# Reading a minibinder's interface with a HutD family protein

Target, a HutD family protein from Actinomycetes: MLIPSEITPVPWRNGAGTTRELAADTDPAGETRWRISVADLLEDAPFSAFPGIDRLFTALGPLRLTINGTVKDLDRGDQIRFAGEDTVSVTLDQPTRALNVMTRRGLYRAEVVLRSPAADSAENAVASIDLDGQIADVFLTALA

Starting design, a 64-residue minibinder: SKEEKAKAHKKIEEEVFESNDEKLIEDYKYFLYDNSEYLKSILEPEDVKEFNQKARDFFFHGYI

Predicted complex (target, then binder):
């Protein structure tokens, strides 16, 4: 079980939020295969580019994403996939959080399942994250 | 020479890593993505590990 409050947040260069890296995997050549993080979103902000990365974004509260000019309104538990190369920004009515799963393009398809702590434990999850009374299980399926 | 190319790249890396120019930072991320194998090929084996760590930290650190 990963507990975000035990991990020191890293402020973004623009000051609009923080990121906590919860877990990651690196191949023997030193290249990242996948990365799991939680963001504190404090102000409206653009997202950084991540060439060669596929992203699975899970909202942990109400927020608006603009992805390549297309607006998507998300509530807690809503998920959206986009490319690390996409032009993305977030618009907030209030501070919130998001769970990010990043994978090397072509290597994995990521899935995130939110559950209560009383539900059965997930089998084959690569990580389970305590989100203050809700658990996020992260699954990675290898792509052929 | 490999040594001259590696030294020149190290100077560029230092400038980018200390920059707050979002366009420069984004351009360098794409450069790393396109050229990672080449950059590793001009380094001594002991320097490849340091390069990988710095590149990863640059790529992911402090970003949404």
């Amino acid at each position: 079980m990963l507990i975000p409050s035990e991990i020191t947040p890293v402020p973004w260069r623009n000051g609009a939020g923080t990121t906590r890296e919860l877990a990651a995997d690196t191949d023997p050549a030193g290249e990242t295969r996948w990365r799991i993080s939680v963001a504190d979103l404090l102000e409206d902000a653009p997202f950084s580019a991540f060439p060669g990365i596929d992203r699975l974004f899970t909202a942990l509260g109400p927020l608006r994403l603009t992805i390549n000019g297309t607006v998507k309104d998300l509530d807690r538990g809503d998920q959206i996939r986009f490319a690390g190369e996409d032009t993305v920004s977030v618009t907030l009515d209030q501070p919130t959080r998001a769970l990010n799963v990043m994978t090397r393009r072509g290597l994995y398809r990521a899935e995130v399942v939110l559950r209560s702590p009383a539900a059965d434990s997930a089998e084959n999850a690569v990580a389970s994250i305590d989100l203050d009374g809700q658990i996020a299980d992260v699954f990675l399926t290898a792509l052929a | 020479s490999k040594e001259e190319k590696a030294k020149a790249h190290k100077k560029i890396e230092e400038e980018v890593f200390e920059s707050n120019d979002e366009k420069l930072i984004e351009d360098y991320k794409y450069f790393l993505y396109d050229n990672s194998e080449y950059l590793k090929s001009i380094l001594e084996p002991e320097d490849v590990k340091e390069f990988n760590q710095k590149a990863r930290d640059f790529f992911f650190h402090g970003y949404i």

The site combines target strands, bearing charged Glu21 and Arg35 and nonpolar Leu41 and Met102, with target loops around Trp12, Glu31 and Pro51. The binder meets it with helix 2, helix 3 and a C-terminal loop. All structures and binding effects here are computed, and would need experiments to confirm them.

Each design is made from the incumbent, the best design so far. Residues belong to the binder unless marked as the target's.

## The helices and the C-terminal loop

What consequence does Lys40→Thr have for binding?

Prediction: Binding becomes much weaker. On helix 2, Lys40 forms a salt bridge with target Glu31 and a hydrogen bond to the backbone of target Ala29. The variant has no reliable bound structure, perhaps because short, neutral threonine cannot hold this loop.

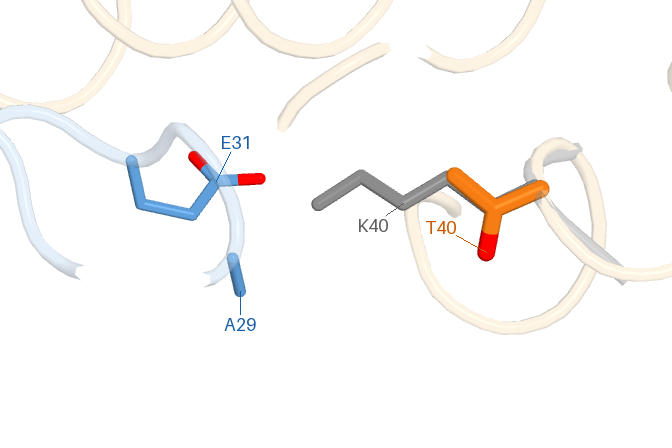
Lys40→Thr laid onto the earlier pose, with the old side chain gray, the new one orange, and target Ala29 and Glu31 blue. Dashes in these pictures mark polar contacts in a single prediction; a bond that most other predictions lack is treated as absent in the text.

What do Glu18→Asp, Ser36→Lys and Ile64→Met together do to affinity?

Prediction: They raise it, and this design becomes the incumbent. At the C-terminus, Met64 keeps isoleucine's contacts with target Trp12, Leu41, Phe47 and Arg55, reaches target Ala39 and Phe57, and adds a backbone hydrogen bond with target Ser48. Flexible methionine may fit this largely nonpolar pocket better.

On helix 2, Lys36 replaces serine's hydrogen bond to target Glu31 with a salt bridge, while Lys40 loses its contacts. Elsewhere, Glu22 pairs with target Arg13 and Lys49 meets target Ala29. Position 18, on helix 1, makes no lasting contact either way. No single substitution can take the credit.

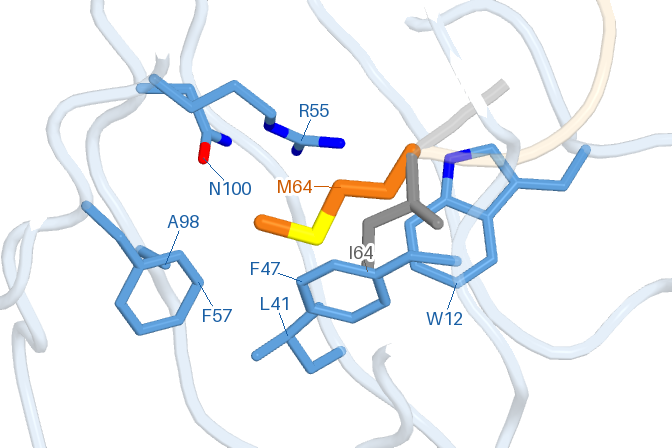
Ile64→Met among target Trp12, Leu41, Phe47, Arg55 and Phe57.

How does a design with Lys29→Thr, Arg56→Leu and Gly62→Leu bind compared with the incumbent?

Prediction: It binds far more weakly, with no dependable placement. Lys29 hydrogen-bonds to the backbone of target Ala49, while Arg56, on helix 3, forms a salt bridge with target Glu21 and a hydrogen bond to target Thr32. The replacements probably forfeit these bonds, and leucine may crowd the loop at position 62, but the effects cannot be separated.

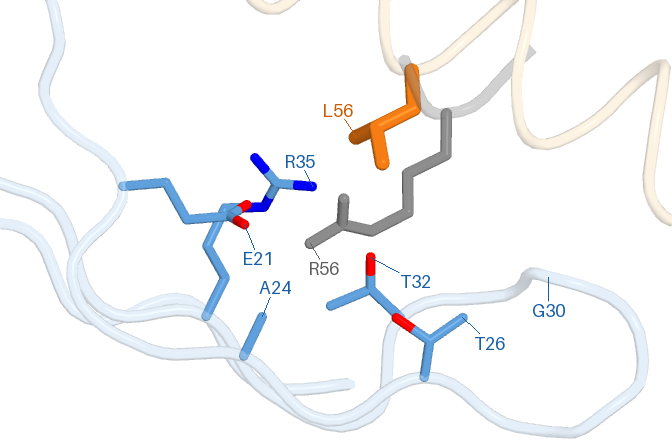
Arg56→Leu near target Glu21, Thr26, Thr32 and Arg35.

What follows for binding from Tyr63→Phe?

Prediction: Binding becomes much weaker. In the incumbent's C-terminal loop, Tyr63 lies against target Trp12, Asn14, Pro46, Phe47 and Ser48. Phenylalanine lacks only the hydroxyl, yet no convincing complex emerges. That suggests the hydroxyl matters, though the contacts do not show why: the hydrogen bond to target Ser48 uses the binder's backbone.

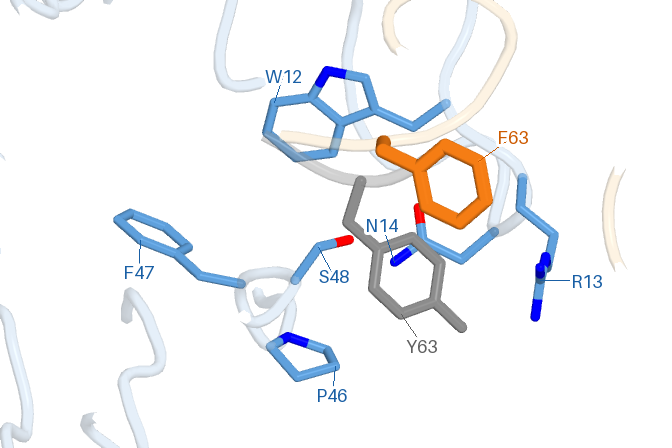
Tyr63→Phe beside target Trp12, Asn14, Pro46, Phe47 and Ser48.

What do Lys29→Arg, Lys49→Gln and Phe60→His do to affinity?

Prediction: They lower it sharply, leaving the binder's position uncertain. On helix 3, Phe60 rests against target Arg35, Phe50 and Met102, a partly nonpolar patch that may suit polar histidine poorly. Disturbing Lys29's hydrogen bond or Lys49's contact with target Ala29 could also contribute.

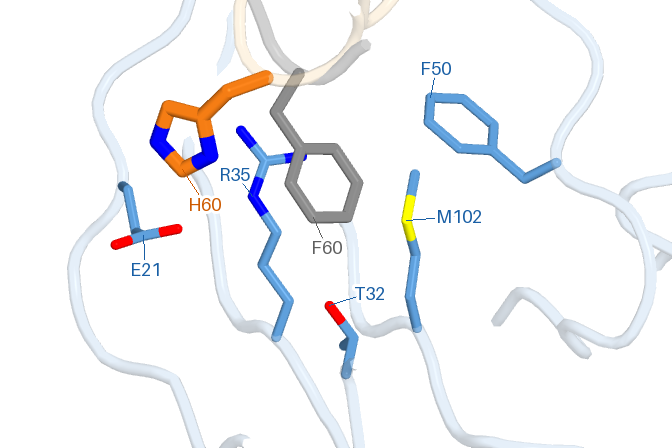
Phe60→His near target Arg35, Phe50 and Met102.

How does the His61→Tyr design bind relative to the incumbent?

Prediction: It binds far more weakly. In the C-terminal loop, His61 touches target Val10. Tyrosine keeps that contact and adds target Arg13, while Lys40 regains its salt bridge with target Glu31. These contacts do not explain the loss, a reminder that extra contacts need not improve a design.

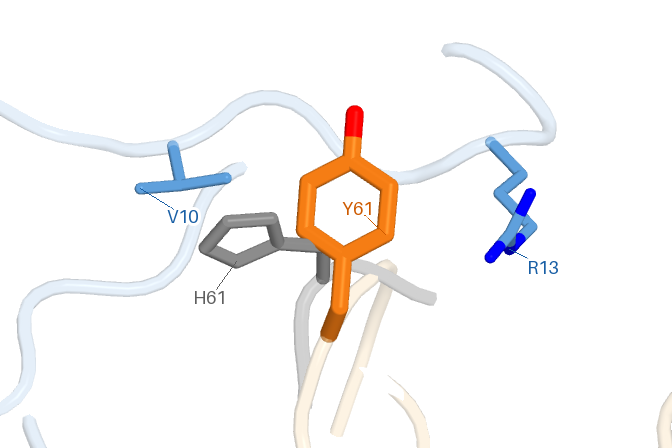
His61→Tyr beside target Val10 and Arg13.

## Facing the target's Glu31 and Pro51 loops

What consequence does Asn52→Glu have for binding?

Prediction: Binding weakens greatly. From helix 3, Asn52 hydrogen-bonds to the backbone of target Ala29 and nestles against target Gly30 and Glu31. Glutamate's side chain cannot donate a hydrogen bond and brings negative charge near target Glu31, which may be why no clear binding mode remains.

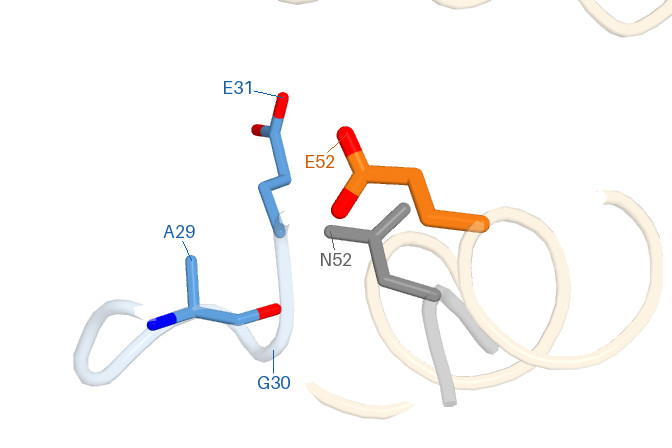
Asn52→Glu laid onto the earlier pose, beside target Ala29, Gly30 and Glu31.

What does Tyr30→Gln do to affinity?

Prediction: It lowers it greatly. Tyr30, on helix 2, lies against target Ala49, Pro51 and Glu85, whereas the variant cannot be placed reliably. Aromatic rings stack well on proline, and glutamine probably cannot replace that broad surface.

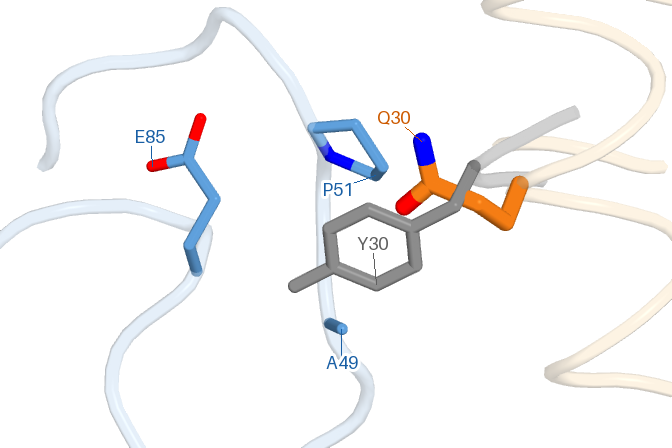
Tyr30→Gln near target Ala49, Pro51 and Glu85.

How does a design with Glu22→Pro, Lys29→Arg and Lys36→Glu compare with the incumbent?

Prediction: It binds far more weakly, and its contacts are uncertain. All three sit on helix 2. Proline cannot keep Glu22's salt bridge with target Arg13, Glu36 would face a like charge in target Glu31, and arginine may fit differently against target Ala49 and Pro51. Any of these could be responsible.

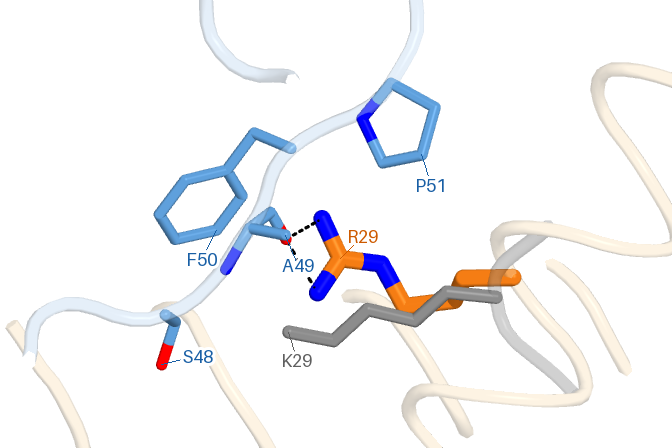
Lys29→Arg beside target Ser48, Ala49, Phe50 and Pro51.

What happens to binding with Tyr30→Glu, Arg56→Lys and Tyr63→Trp?

Prediction: It becomes much weaker, with no trustworthy bound arrangement. Position 30 loses the ring that meets target Pro51. Lys56 keeps the charge but may not reproduce arginine's bonds to target Glu21 and Thr32, and Trp63 may be too bulky beside target Trp12 and Ser48. Their separate shares are unknown.

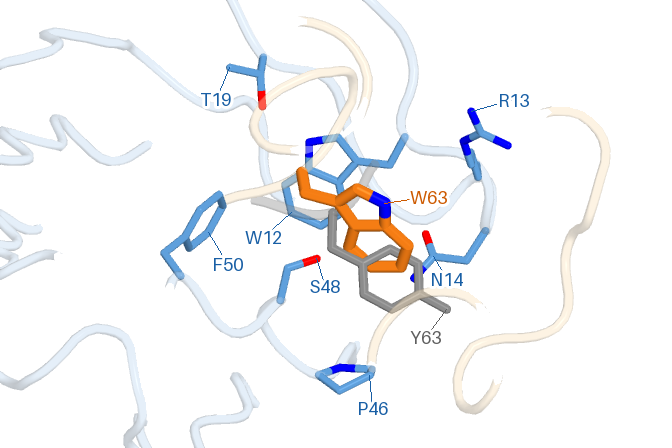
Tyr63→Trp among target Trp12, Arg13, Asn14, Ser48 and Phe50.

What does Tyr30→Glu alone do to affinity?

Prediction: It lowers it sharply, again leaving the complex unresolved. Glutamate might repel target Glu85, but neutral glutamine also fares badly, so losing the ring against target Ala49 and Pro51 is the simpler inference.

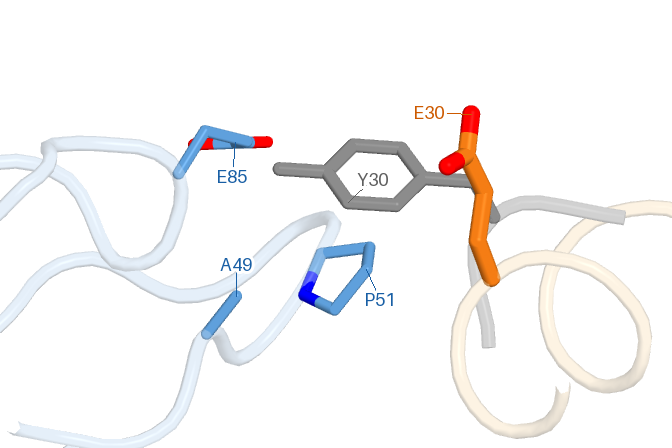
Tyr30→Glu near target Ala49, Pro51 and Glu85.

## Helix 3 and the adjoining loop

How does the His61→Asn design bind compared with the incumbent?

Prediction: It binds about as well, and the incumbent stays. Asparagine gives up target Val10 and only grazes target Arg13 and Arg35. Among other shifts, Ser19 and Ile25 engage target Arg13 as Glu22's salt bridge disappears. Histidine's contact seems dispensable, and this position may accept a small side chain more readily than bulky tyrosine.

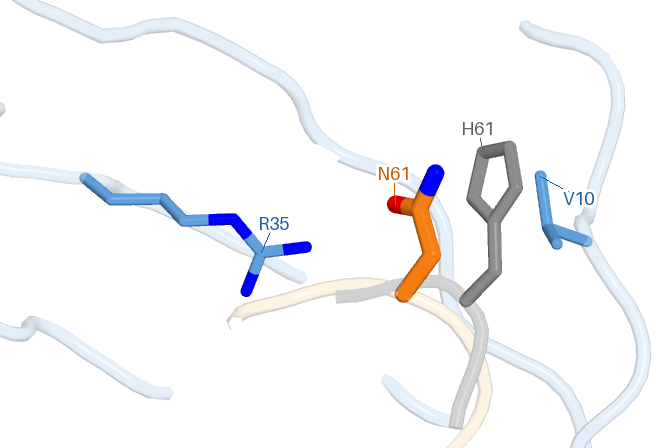
His61→Asn with target Val10 and Arg35.

What consequence does Arg56→Pro have for binding?

Prediction: Binding becomes much weaker, and no credible pose is found. Arg56 engages target Glu21, Thr26 and Thr32, despite the nearby positive charge of target Arg35. Proline cannot supply those polar bonds and probably distorts helix 3 as well.

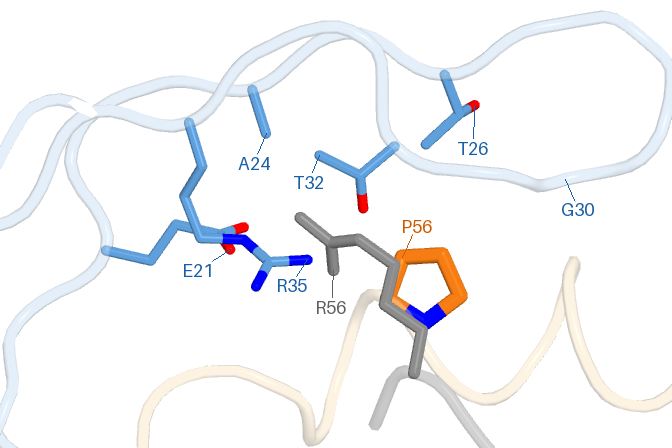
Arg56→Pro near target Glu21, Thr26, Thr32 and Arg35.

What does Phe58→Asn do to affinity?

Prediction: It lowers it greatly. Phe58 only brushes target Arg13, so direct contact hardly explains why the variant lacks a well-defined pose. The ring may instead support the binder's own fold near the end of helix 3, a role ill suited to small, polar asparagine.

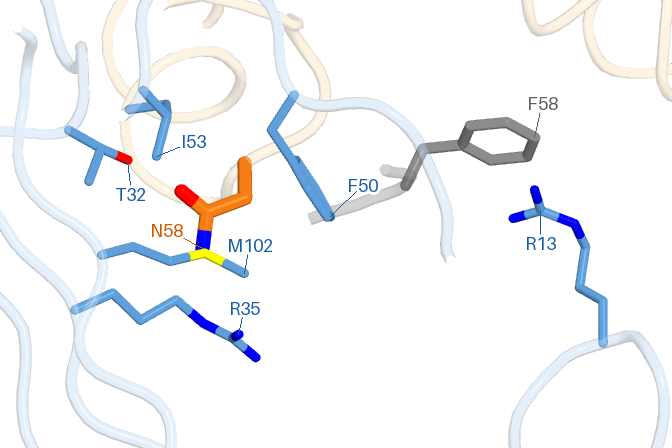
Phe58→Asn laid onto the earlier pose, with target Arg13, Arg35, Phe50 and Met102.

How does the Val48→Leu design bind relative to the incumbent?

Prediction: It binds more tightly and becomes the new incumbent. Both side chains only skim target Ala29, so the contacts do not account for the gain. Leucine favors helices more than valine does and may steady helix 3.

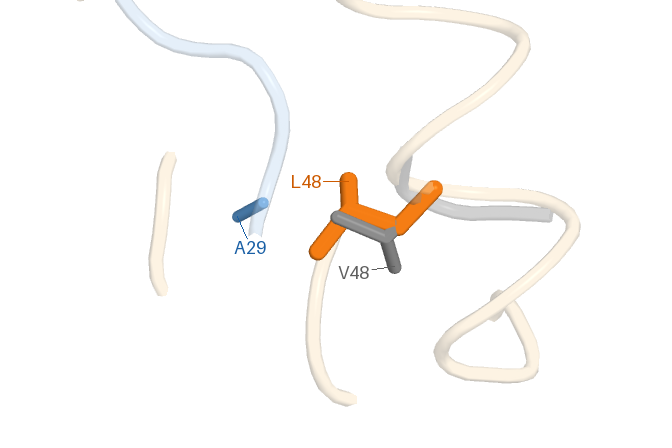
Val48→Leu near target Ala29.

## In and around the binding face

What follows for binding from Glu37→Asp?

Prediction: Binding is essentially unchanged, and the incumbent keeps Glu37. Neither residue makes sustained contact with the target from this spot on helix 2, and the charge is conserved, which plausibly explains the tolerance.

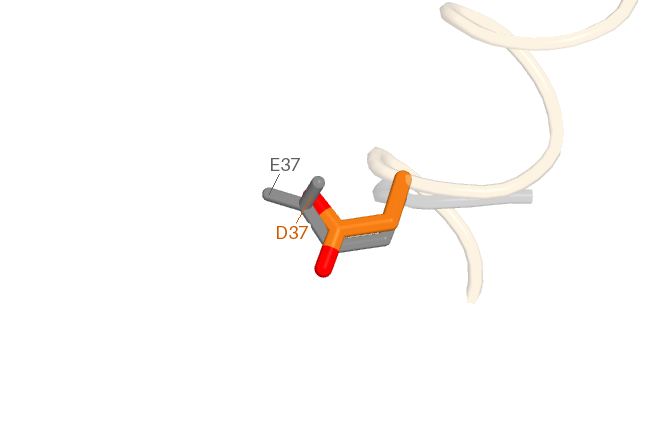
Glu37→Asp, with no target residue close enough to draw.

What do Phe58→Leu, Phe60→Met and Gly62→Ala do to affinity?

Prediction: They lower it sharply, leaving the bound geometry in doubt. In this incumbent, Phe58's backbone hydrogen-bonds to target Arg13, Phe60 meets target Arg35, Phe50 and Met102, and Gly62 lightly touches target Pro11, Trp12 and Arg13. Nonpolar chains may be poor stand-ins for the rings, or alanine may restrict the loop.

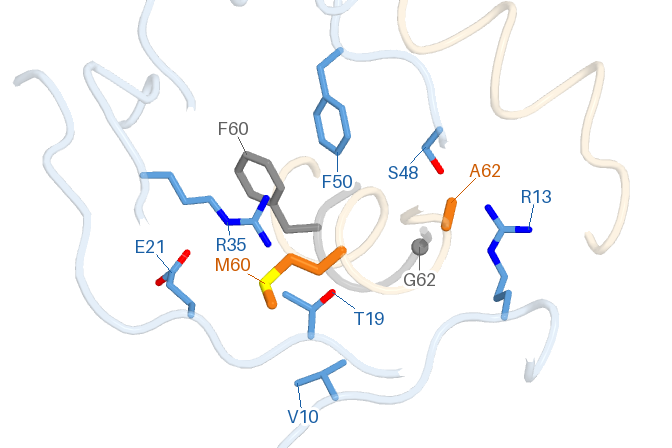
Phe60→Met and Gly62→Ala with target Val10, Arg13, Arg35, Ser48 and Phe50.

How does the Glu13→Gln design bind compared with the incumbent?

Prediction: It binds more tightly and takes over as incumbent. Position 13, on helix 1, has no persistent target contact before or after, and Phe58 loses its backbone hydrogen bond to target Arg13. The contacts leave the gain unexplained, though removing a negative charge might help indirectly.

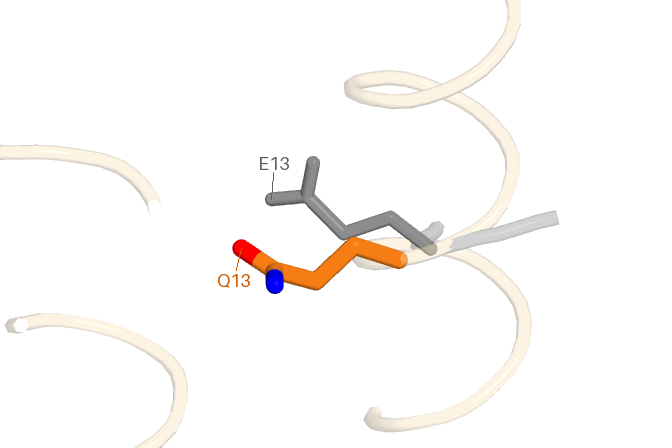
Glu13→Gln, with no target residue near enough to show.

## What this target wants from a binder

The best design overall: SKEEKAKAHKKIQEEVFDSNDEKLIEDYKYFLYDNKEYLKSILEPEDLKEFNQKARDFFFHGYM

It carries Glu13→Gln, Glu18→Asp, Ser36→Lys, Val48→Leu and Ile64→Met, and is predicted to bind far better than the starting design.

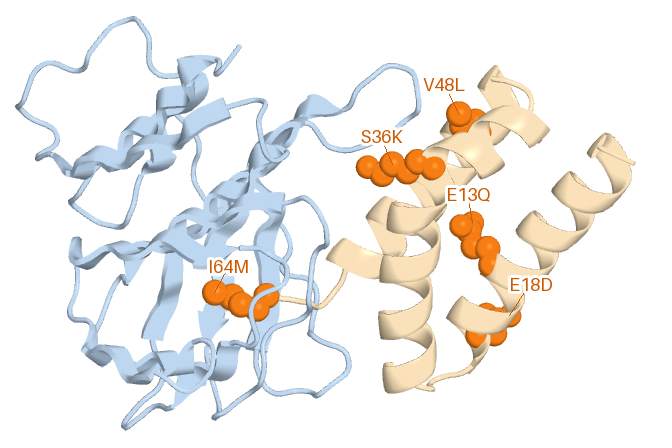
The whole final complex, with the target pale blue, the binder pale orange and the side chains that differ from the start as orange spheres.

The predictions favor aromatic side chains on the binding face: Tyr30 against target Pro51, and Tyr63, hydroxyl included, beside target Arg13 and Ser48. Phe58 appears important despite modest contact. Phe60 against target Phe50 and Met102, and flexible Met64 in the pocket around target Leu41, are also favored, though tested only in combinations.

Among polar contacts, they favor Asn52 bonding to the backbone of target Ala29, Arg56 pairing with target Glu21, and a lysine within reach of target Glu31, here Lys36. Keeping Lys29 and Gly62 is prudent, although neither is changed alone. Away from the main contacts, Leu48 and Gln13 each improve predicted binding, while Asp37 is tolerated, as is Asn61 in the loop.

The predictions disfavor removing the interface's phenylalanine and tyrosine rings, placing acidic side chains beside target Glu31, and introducing proline at position 56 or tyrosine at position 61.